Side-chain changes in a minibinder for a stress-response A/B barrel protein

A loop glutamate, with a carboxylate able to accept hydrogen bonds and pair with positive charges, marked this site on a stress-response A/B barrel domain-containing protein from Plectosphaerellaceae. The site also included a strand isoleucine, a glycine-rich loop and an acidic stretch of helix. All structures and binding outcomes described here were computed, and none was measured in an experiment.

Target sequence: MPFVQVTQIQFKELVVDEEVKSICDGALALKASCLHPTTGQPLIKSITGGIDQSTEGRQGGMTHVFVTEFETEDDRRIYVNEDQQHRKFCEQLSDMTAKISIVDFAPGVF

Starting binder, 74 residues: NAEIVYLTALLQKHINSLAWRKRELKEVRAMLKSGKGDGKTPAELRKDEKDYELAIVEFKAQIVKTKRKLKAAQ

The two are predicted to dock like this:
């Protein structure tokens, strides 16, 4: 029933730290701006993220991560395929990224 | 202190980025030596090598800068 998207980003080296912080704040702001077209409720149940601080050498060059939770798969589908605020944000993000990895999962399903 | 928390995370990120680019540089140089480019031309590999060398210089500078900021915040 709930769905989760994990997004890992390697920002380009020439993107300064202030720009990285600004776009990351923009990602968190999507909870307030991405609304279900019929109900007007947020599509995003929760979103969190941060700078990679791992020490195992397995981060694959990724520098930042976001974890986005949706109440339902249908909310995720609308967010991914239809939401214009999400689309605009992705366009802005793509100019700043060297690598991106996105995986979606239903908790507990293996 | 939020500034210290942020700078600590940023420092670790730069350390990790430096280590990752050093690993990539070693791999690209091995591909150039062997002639096996993992789907890239030698010209593409030489460009990657130059880009990684520049990135290493930049991350070393960012580590020094971030350490200074962290010391000043403590």
């Amino acid at each position: 029933m709930p769905f989760v998207q994990v997004t890992q980003i390697q920002f380009k080296e020439l993107v300064v730290d202030e720009e990285v912080k600004s776009i990351c704040d923009g990602a968190l702001a999507l909870k307030a701006s991405c609304l279900h077209p019929t109900t007007g409720q947020p599509l995003i149940k929760s979103i969190t993220g941060g700078i990679d601080q791992s020490t195992e050498g397995r981060q694959g060059g990724m520098t930042h991560v976001f974890v986005t939770e949706f109440e339902t798969e249908d909310d995720r589908r609308i967010y991914v395929n239809e939401d214009q605020q999400h689309r605009k944000f992705c366009e802005q993000l793509s100019d700043m990224t060297a690598k991106i990895s996105i995986v979606d999962f239903a908790p507990g399903v293996f | 202190n939020a500034e210290i928390v942020y700078l600590t995370a940023l420092l670790q990120k730069h350390i990790n980025s430096l280590a990752w680019r050093k690993r990539e540089l070693k791999e690209v140089r091995a591909m150039l030596k062997s002639g096996k480019g993992d789907g890239k031309t030698p010209a593409e590999l030489r460009k990657d090598e130059k880009d990684y060398e520049l990135a290493i210089v930049e991350f070393k500078a960012q580590i020094v800068k971030t350490k200074r900021k962290l010391k000043a915040a403590q």

Along the binder's first helix, Tyr6, Ala9 and Lys13 lay against target Ile51, Asn16 hydrogen-bonded to a target loop, and Trp20 covered target Gly60 and Gly61. The glutamate, target Glu13, met binder Arg21 from the first helix and Ala55 and Phe59 from the second. Each mutant was made from and compared with the best design so far, called the template.

N16R, in the first helix, sharply reduced predicted binding. Binder Asn16 had hydrogen-bonded to target Asp52 and the backbone of Ser54, and the mutant could not be placed reliably. Arginine was probably too long to reproduce those bonds, despite a charge complementary to the aspartate.

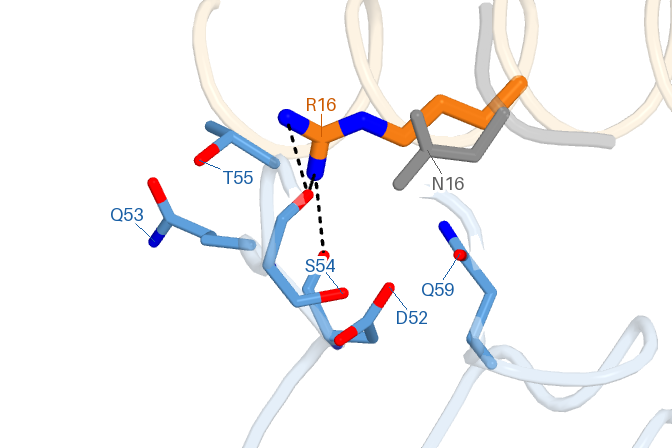
N16R beside target Asp52, Ser54 and Gln59, with the old side chain gray, the new one orange and target residues blue. Only one of the repeated predictions is pictured each time, with dashes for its possible hydrogen bonds; only those that persist from model to model count as bonds in the text.

K13A scored below the template. Binder Lys13 had rested on target Ile51 and Thr63, whereas alanine reached only Ile51, and binder Tyr6 and Ala9 lost their contacts with that isoleucine. The lysine's long carbon chain may have helped seat the helix.

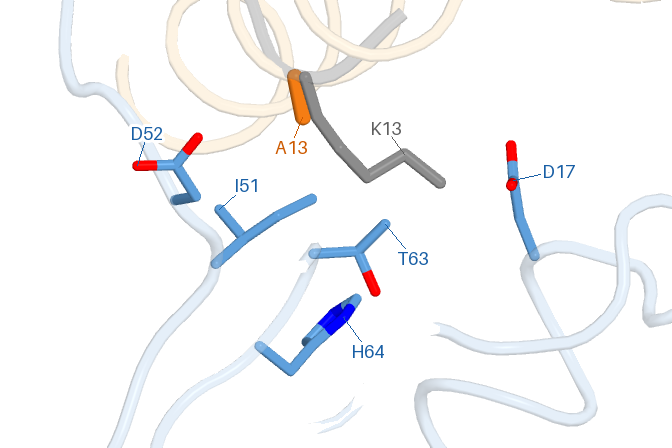
K13A with target Ile51 and Thr63.

Combining L10Y and N16H greatly reduced predicted binding. Binder Leu10 had touched target Asp17 while Asn16 bonded to the loop, and with rings at both positions no dependable complex emerged. Either mutation could have been responsible.

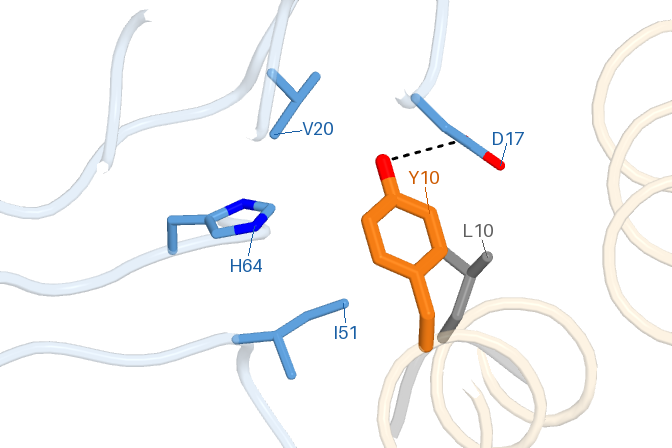
L10Y near target Asp17, Val20 and Ile51.

The L10H and S17N mutant scored far below the template. It replaced the leucine against target Asp17 and a serine that grazed target Thr63. Its placement was uncertain, so contacts could not explain the loss or divide it between the mutations.

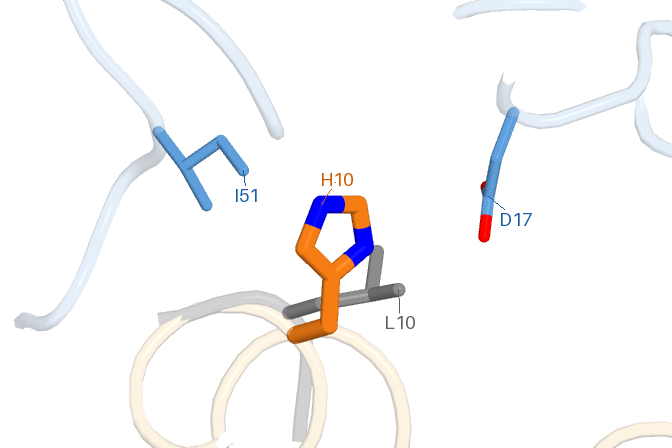
L10H with target Asp17 and Ile51.

With N16K, predicted binding was much reduced, and no trustworthy pose was found. Like arginine, lysine put a long, charged chain where a short amide had apparently suited the spacing of target Asp52 and Ser54.

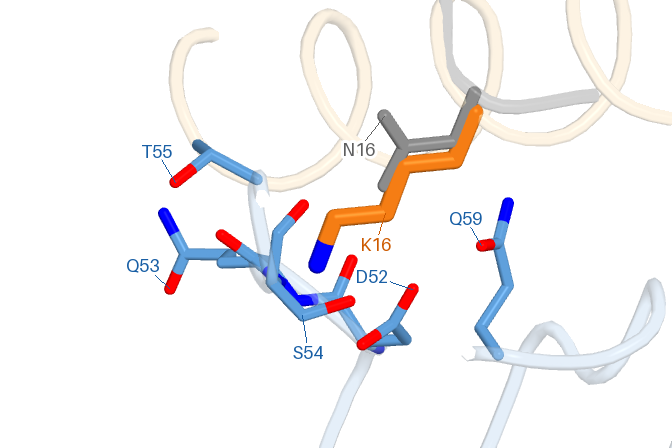
N16K laid onto the earlier design's pose, near target Asp52, Gln53 and Ser54.

K13R reduced predicted binding. Arginine kept the lysine's contacts with target Ile51 and Thr63, reached His64 and formed a salt bridge with Asp17. These additions did not explain the decline, a reminder that a new salt bridge need not make a better design.

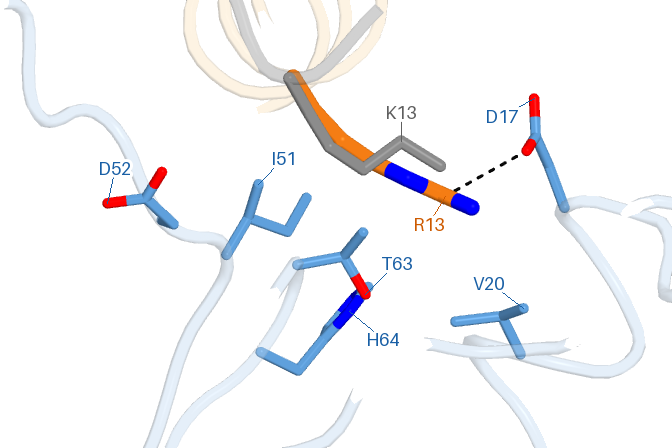
K13R among target Asp17, Ile51, Thr63 and His64.

Together, R21A and A55G left predicted binding essentially unchanged, and the template was kept. Binder position 21 lost its salt bridge with target Glu13, and Gly55 only brushed that glutamate, while binder Trp20 gained contact with target Gln10. The bridge may have been worth little, or the new contact may have offset its loss.

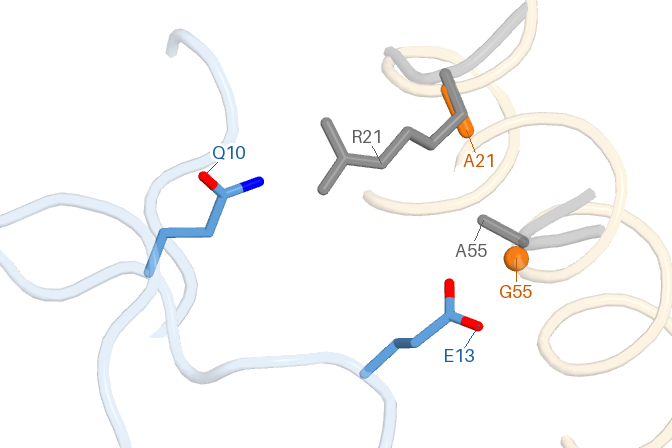
R21A and A55G with target Gln10 and Glu13.

A9S paired with F59K scored below the template. Binder Ser9 stayed against target Ile51 and met Gln53 through a backbone hydrogen bond, while binder Lys59 kept little of the phenylalanine's contact with target Glu13. Both positions became more polar, but their effects could not be separated.

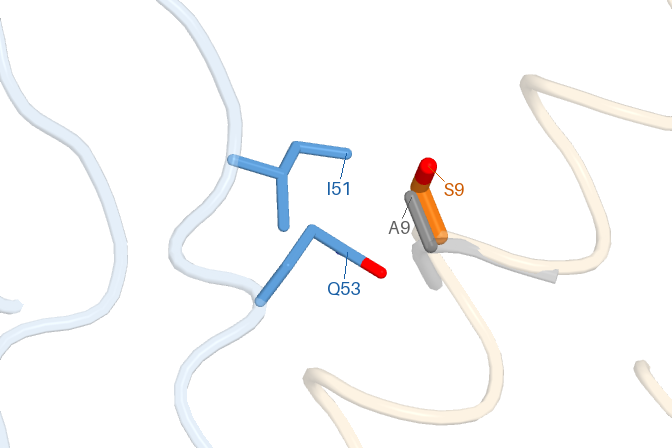
A9S beside target Ile51 and Gln53.

A9V with A55I strongly reduced predicted binding. The binder's alanines had sat against the target, Ala9 at Ile51 and Gln53 and Ala55 at Glu13, and the mutant had no reliable arrangement. A branched side chain may have crowded either spot.

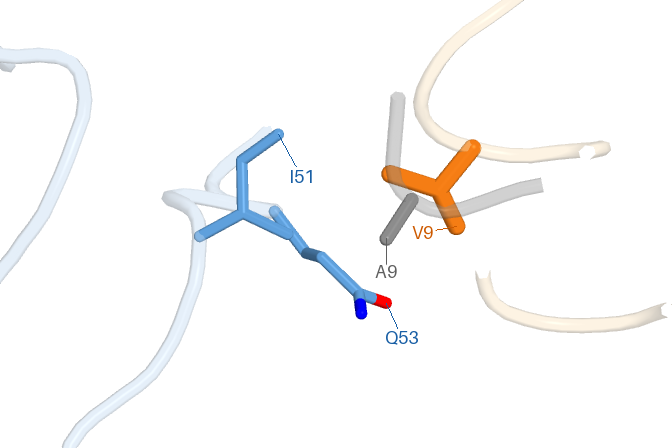
A9V beside target Ile51 and Gln53.

N16H alone scored far below the template and left the binder's position unresolved. It was therefore enough to account for the earlier result with L10Y, whose own effect remained unknown. Histidine can form hydrogen bonds, but its ring presumably fitted the target loop less well than the smaller amide.

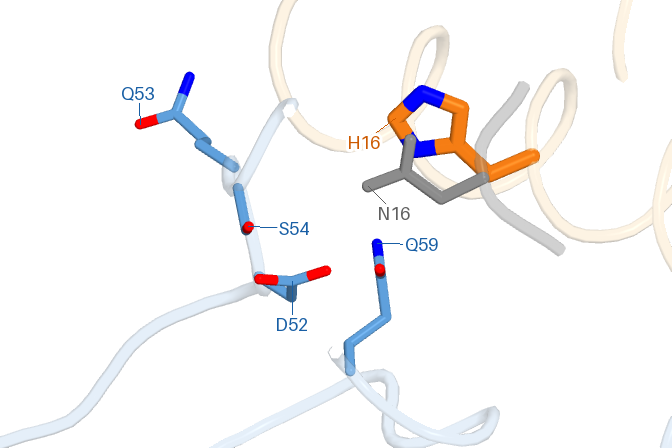
N16H near target Asp52, Ser54 and Gln59.

W20S lowered predicted binding. Binder Trp20 had lain across target Gly60 and Gly61, and serine made no lasting contact. Glycines leave their backbone accessible, which likely suited a broad, flat ring.

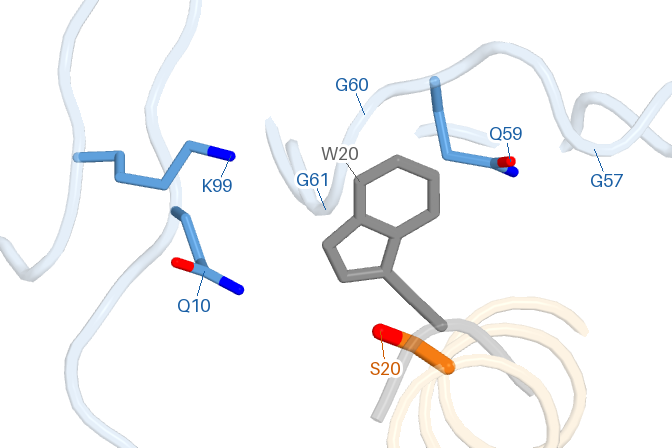
W20S with target Gln10, Gly60 and Gly61.

The K13H mutant scored below the template. Its pose was too uncertain to show whether histidine preserved the lysine's packing against target Ile51 and Thr63.

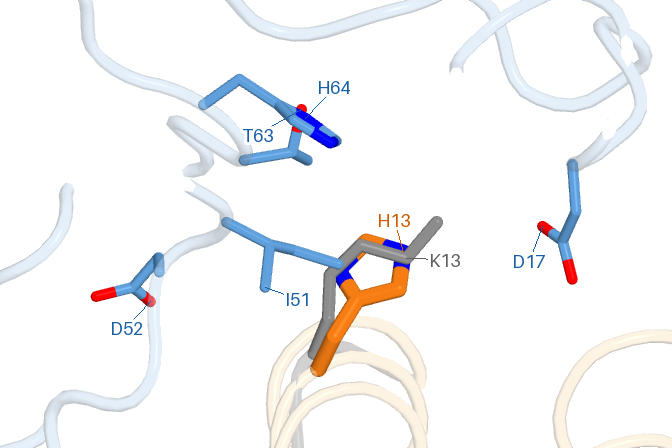
K13H near target Ile51, Thr63 and His64.

F59T, in the second helix, improved predicted binding and became the template. Threonine only skimmed target Glu13, where phenylalanine had packed, but binder Arg21 now lay against that glutamate and binder Glu58 reached both it and target Leu14. Removing the bulky ring plausibly let its neighbors settle onto the loop.

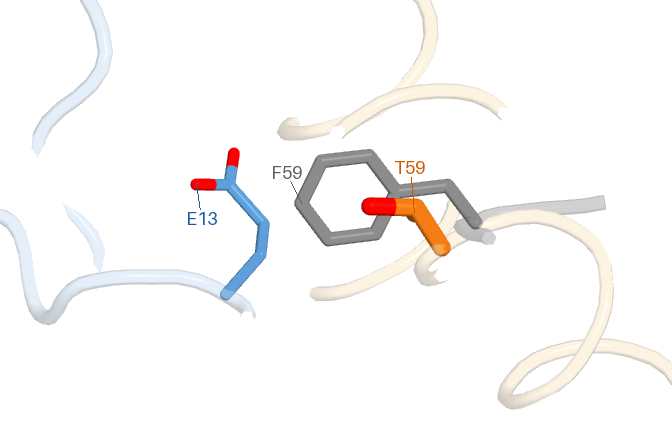
F59T beside target Glu13.

K13H, repeated on the template carrying Thr59, reduced predicted binding by a wide margin. Histidine still touched target Ile51 and Thr63, but binder Tyr6 and Ala9 lost Ile51, and binder Glu58 lost target Glu13. As with alanine, a shorter residue here seemed to disturb the seating of the first helix.

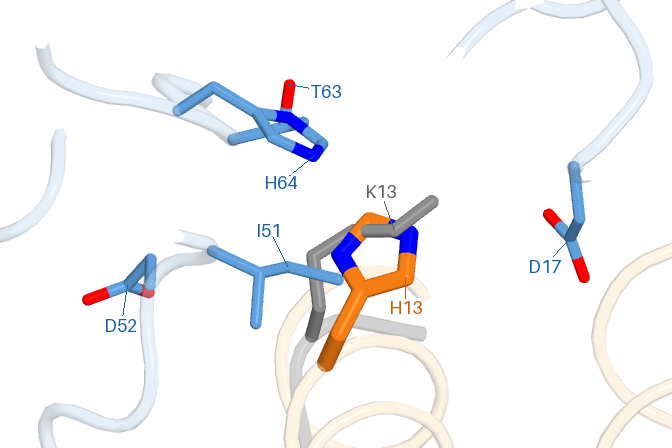
K13H in the Thr59 template, with target Ile51 and Thr63.

L10M scored below the template. Methionine leaned on target Ile51, where leucine had contacted Asp17. Binder Thr59 gained a hydrogen bond to target Glu13, but binder Arg21 and Glu58 lost their packing with target Glu13 and Leu14, respectively. Those losses may have outweighed the gain.

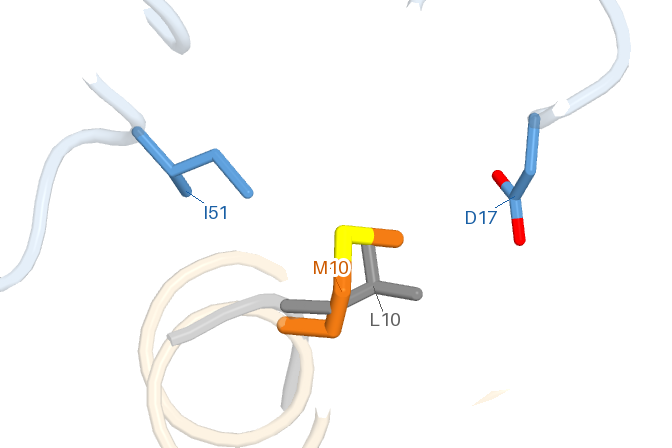
L10M with target Asp17 and Ile51.

Introducing R21M and Q62K together greatly improved predicted binding, and both joined Thr59 in the template. In the second helix, binder Gln62 had hardly reached target Asp17. Lysine packed against it, formed a salt bridge with it, and hydrogen-bonded to the backbone of target Glu13 and Val15, as suits an ammonium group near a carboxylate and backbone carbonyls.

Binder Met21 kept the packing against target Glu13 without the arginine's salt bridge. That glutamate instead paired with binder Lys13 and hydrogen-bonded to binder Thr59. Binder Trp20 also gained target Gln10, while binder Ala9 and Glu58 lost target Ile51 and Glu13, respectively. This mutant could not show how much each mutation contributed.

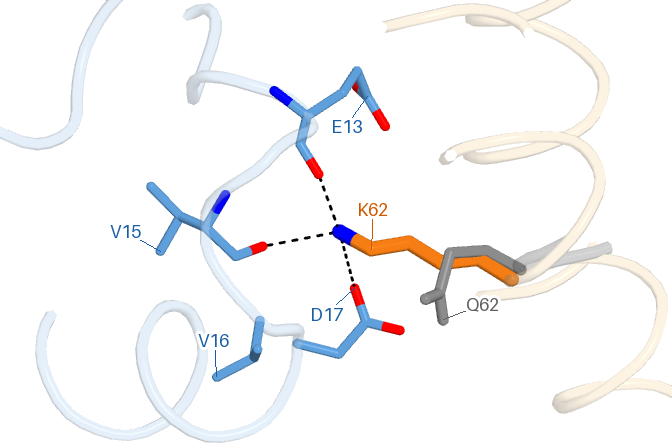
Q62K with target Glu13, Val15, Val16 and Asp17.

After W20Y, predicted binding was about the same, and tryptophan stayed in the template. Tyrosine still covered target Gly60 and Gly61, trading contact with target Gln10 for a hydrogen bond to Lys99. Set beside the serine result, this suggested that an aromatic face mattered more than which ring supplied it.

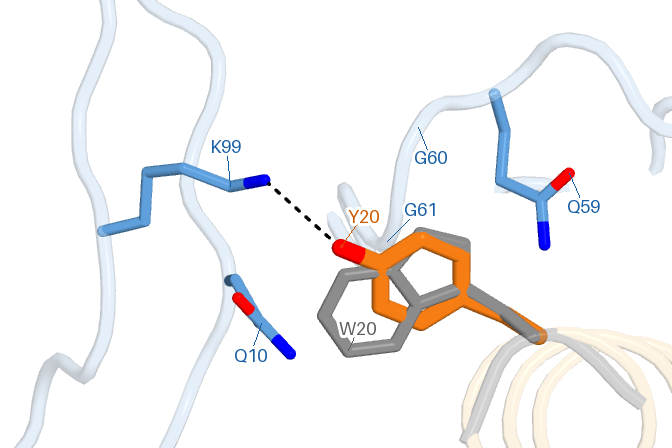
W20Y with target Gln10, Gly60, Gly61 and Lys99.

K62T reduced predicted binding. The short, neutral threonine scarcely met target Asp17 and lost the lysine's salt bridge and backbone hydrogen bonds. Salt bridges from binder Lys13 to target Glu13 and from binder Lys69 to target Glu18 also disappeared, as did binder Glu58's contact with target Leu14, although binder Ala9 regained target Ile51. Because Met21 was still present, the result supported a role for Lys62 itself.

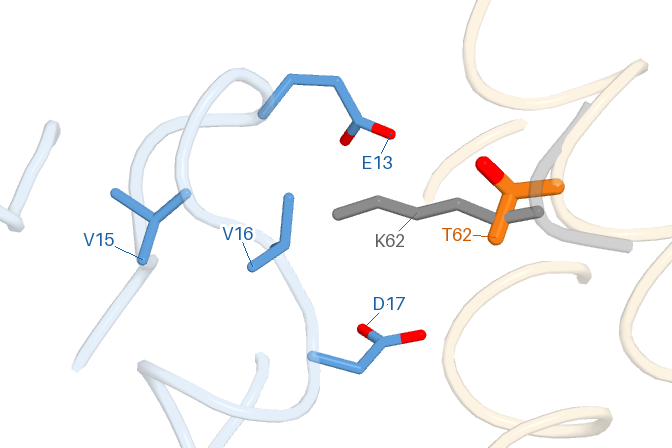
K62T with target Glu13, Val15 and Asp17.

E58V, in the second helix, scored above the template and was carried forward. Valine lay against target Leu14 as glutamate had, and binder Leu54 now joined it there. A nonpolar side chain was probably a better partner for leucine, and removing a negative charge near an acidic surface may also have helped.

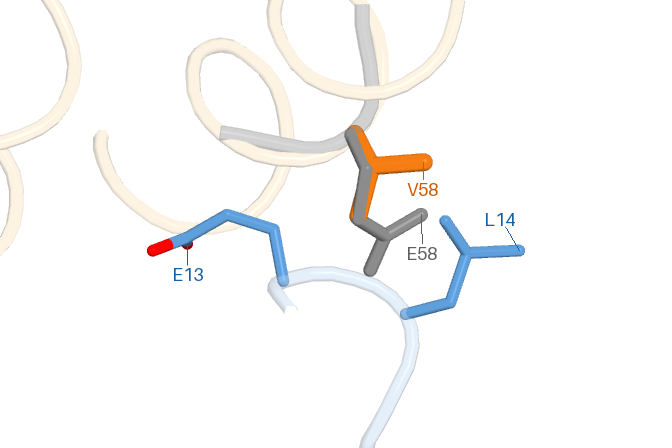
E58V beside target Glu13 and Leu14.

The best design overall carried R21M, E58V, F59T and Q62K. It scored far above the start, and its interface was predicted with confidence.

Final sequence: NAEIVYLTALLQKHINSLAWMKRELKEVRAMLKSGKGDGKTPAELRKDEKDYELAIVVTKAKIVKTKRKLKAAQ

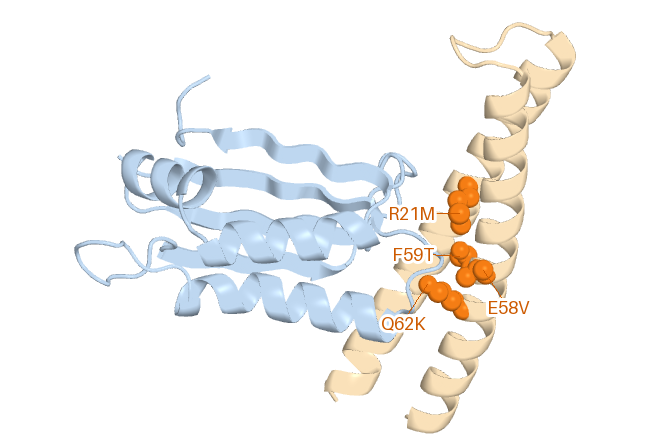
The whole final complex, with the target pale blue, the binder pale orange and side chains that differ from the start as orange spheres.

On the binder's first helix, the predictions favored a short amide, Asn16, for target Asp52 and the Ser54 backbone, and an aromatic ring at position 20 over target Gly60 and Gly61. They preferred lysine at position 13, its carbon chain against target Ile51 and Thr63 and its charge paired with target Glu13. Binder Ala9 and Leu10 were best retained, although Ala9 was only varied alongside other mutations. Position 21 did not need a charge, and methionine there lay against target Glu13.

On the second helix, the predictions favored nonpolar Val58 against target Leu14, small, polar Thr59 beside target Glu13, and long, positive Lys62 reaching target Asp17 and the adjoining loop backbone. They argued against larger residues at binder position 16, alanine, histidine or arginine at 13, methionine at 10, and short polar side chains at 20 or 62.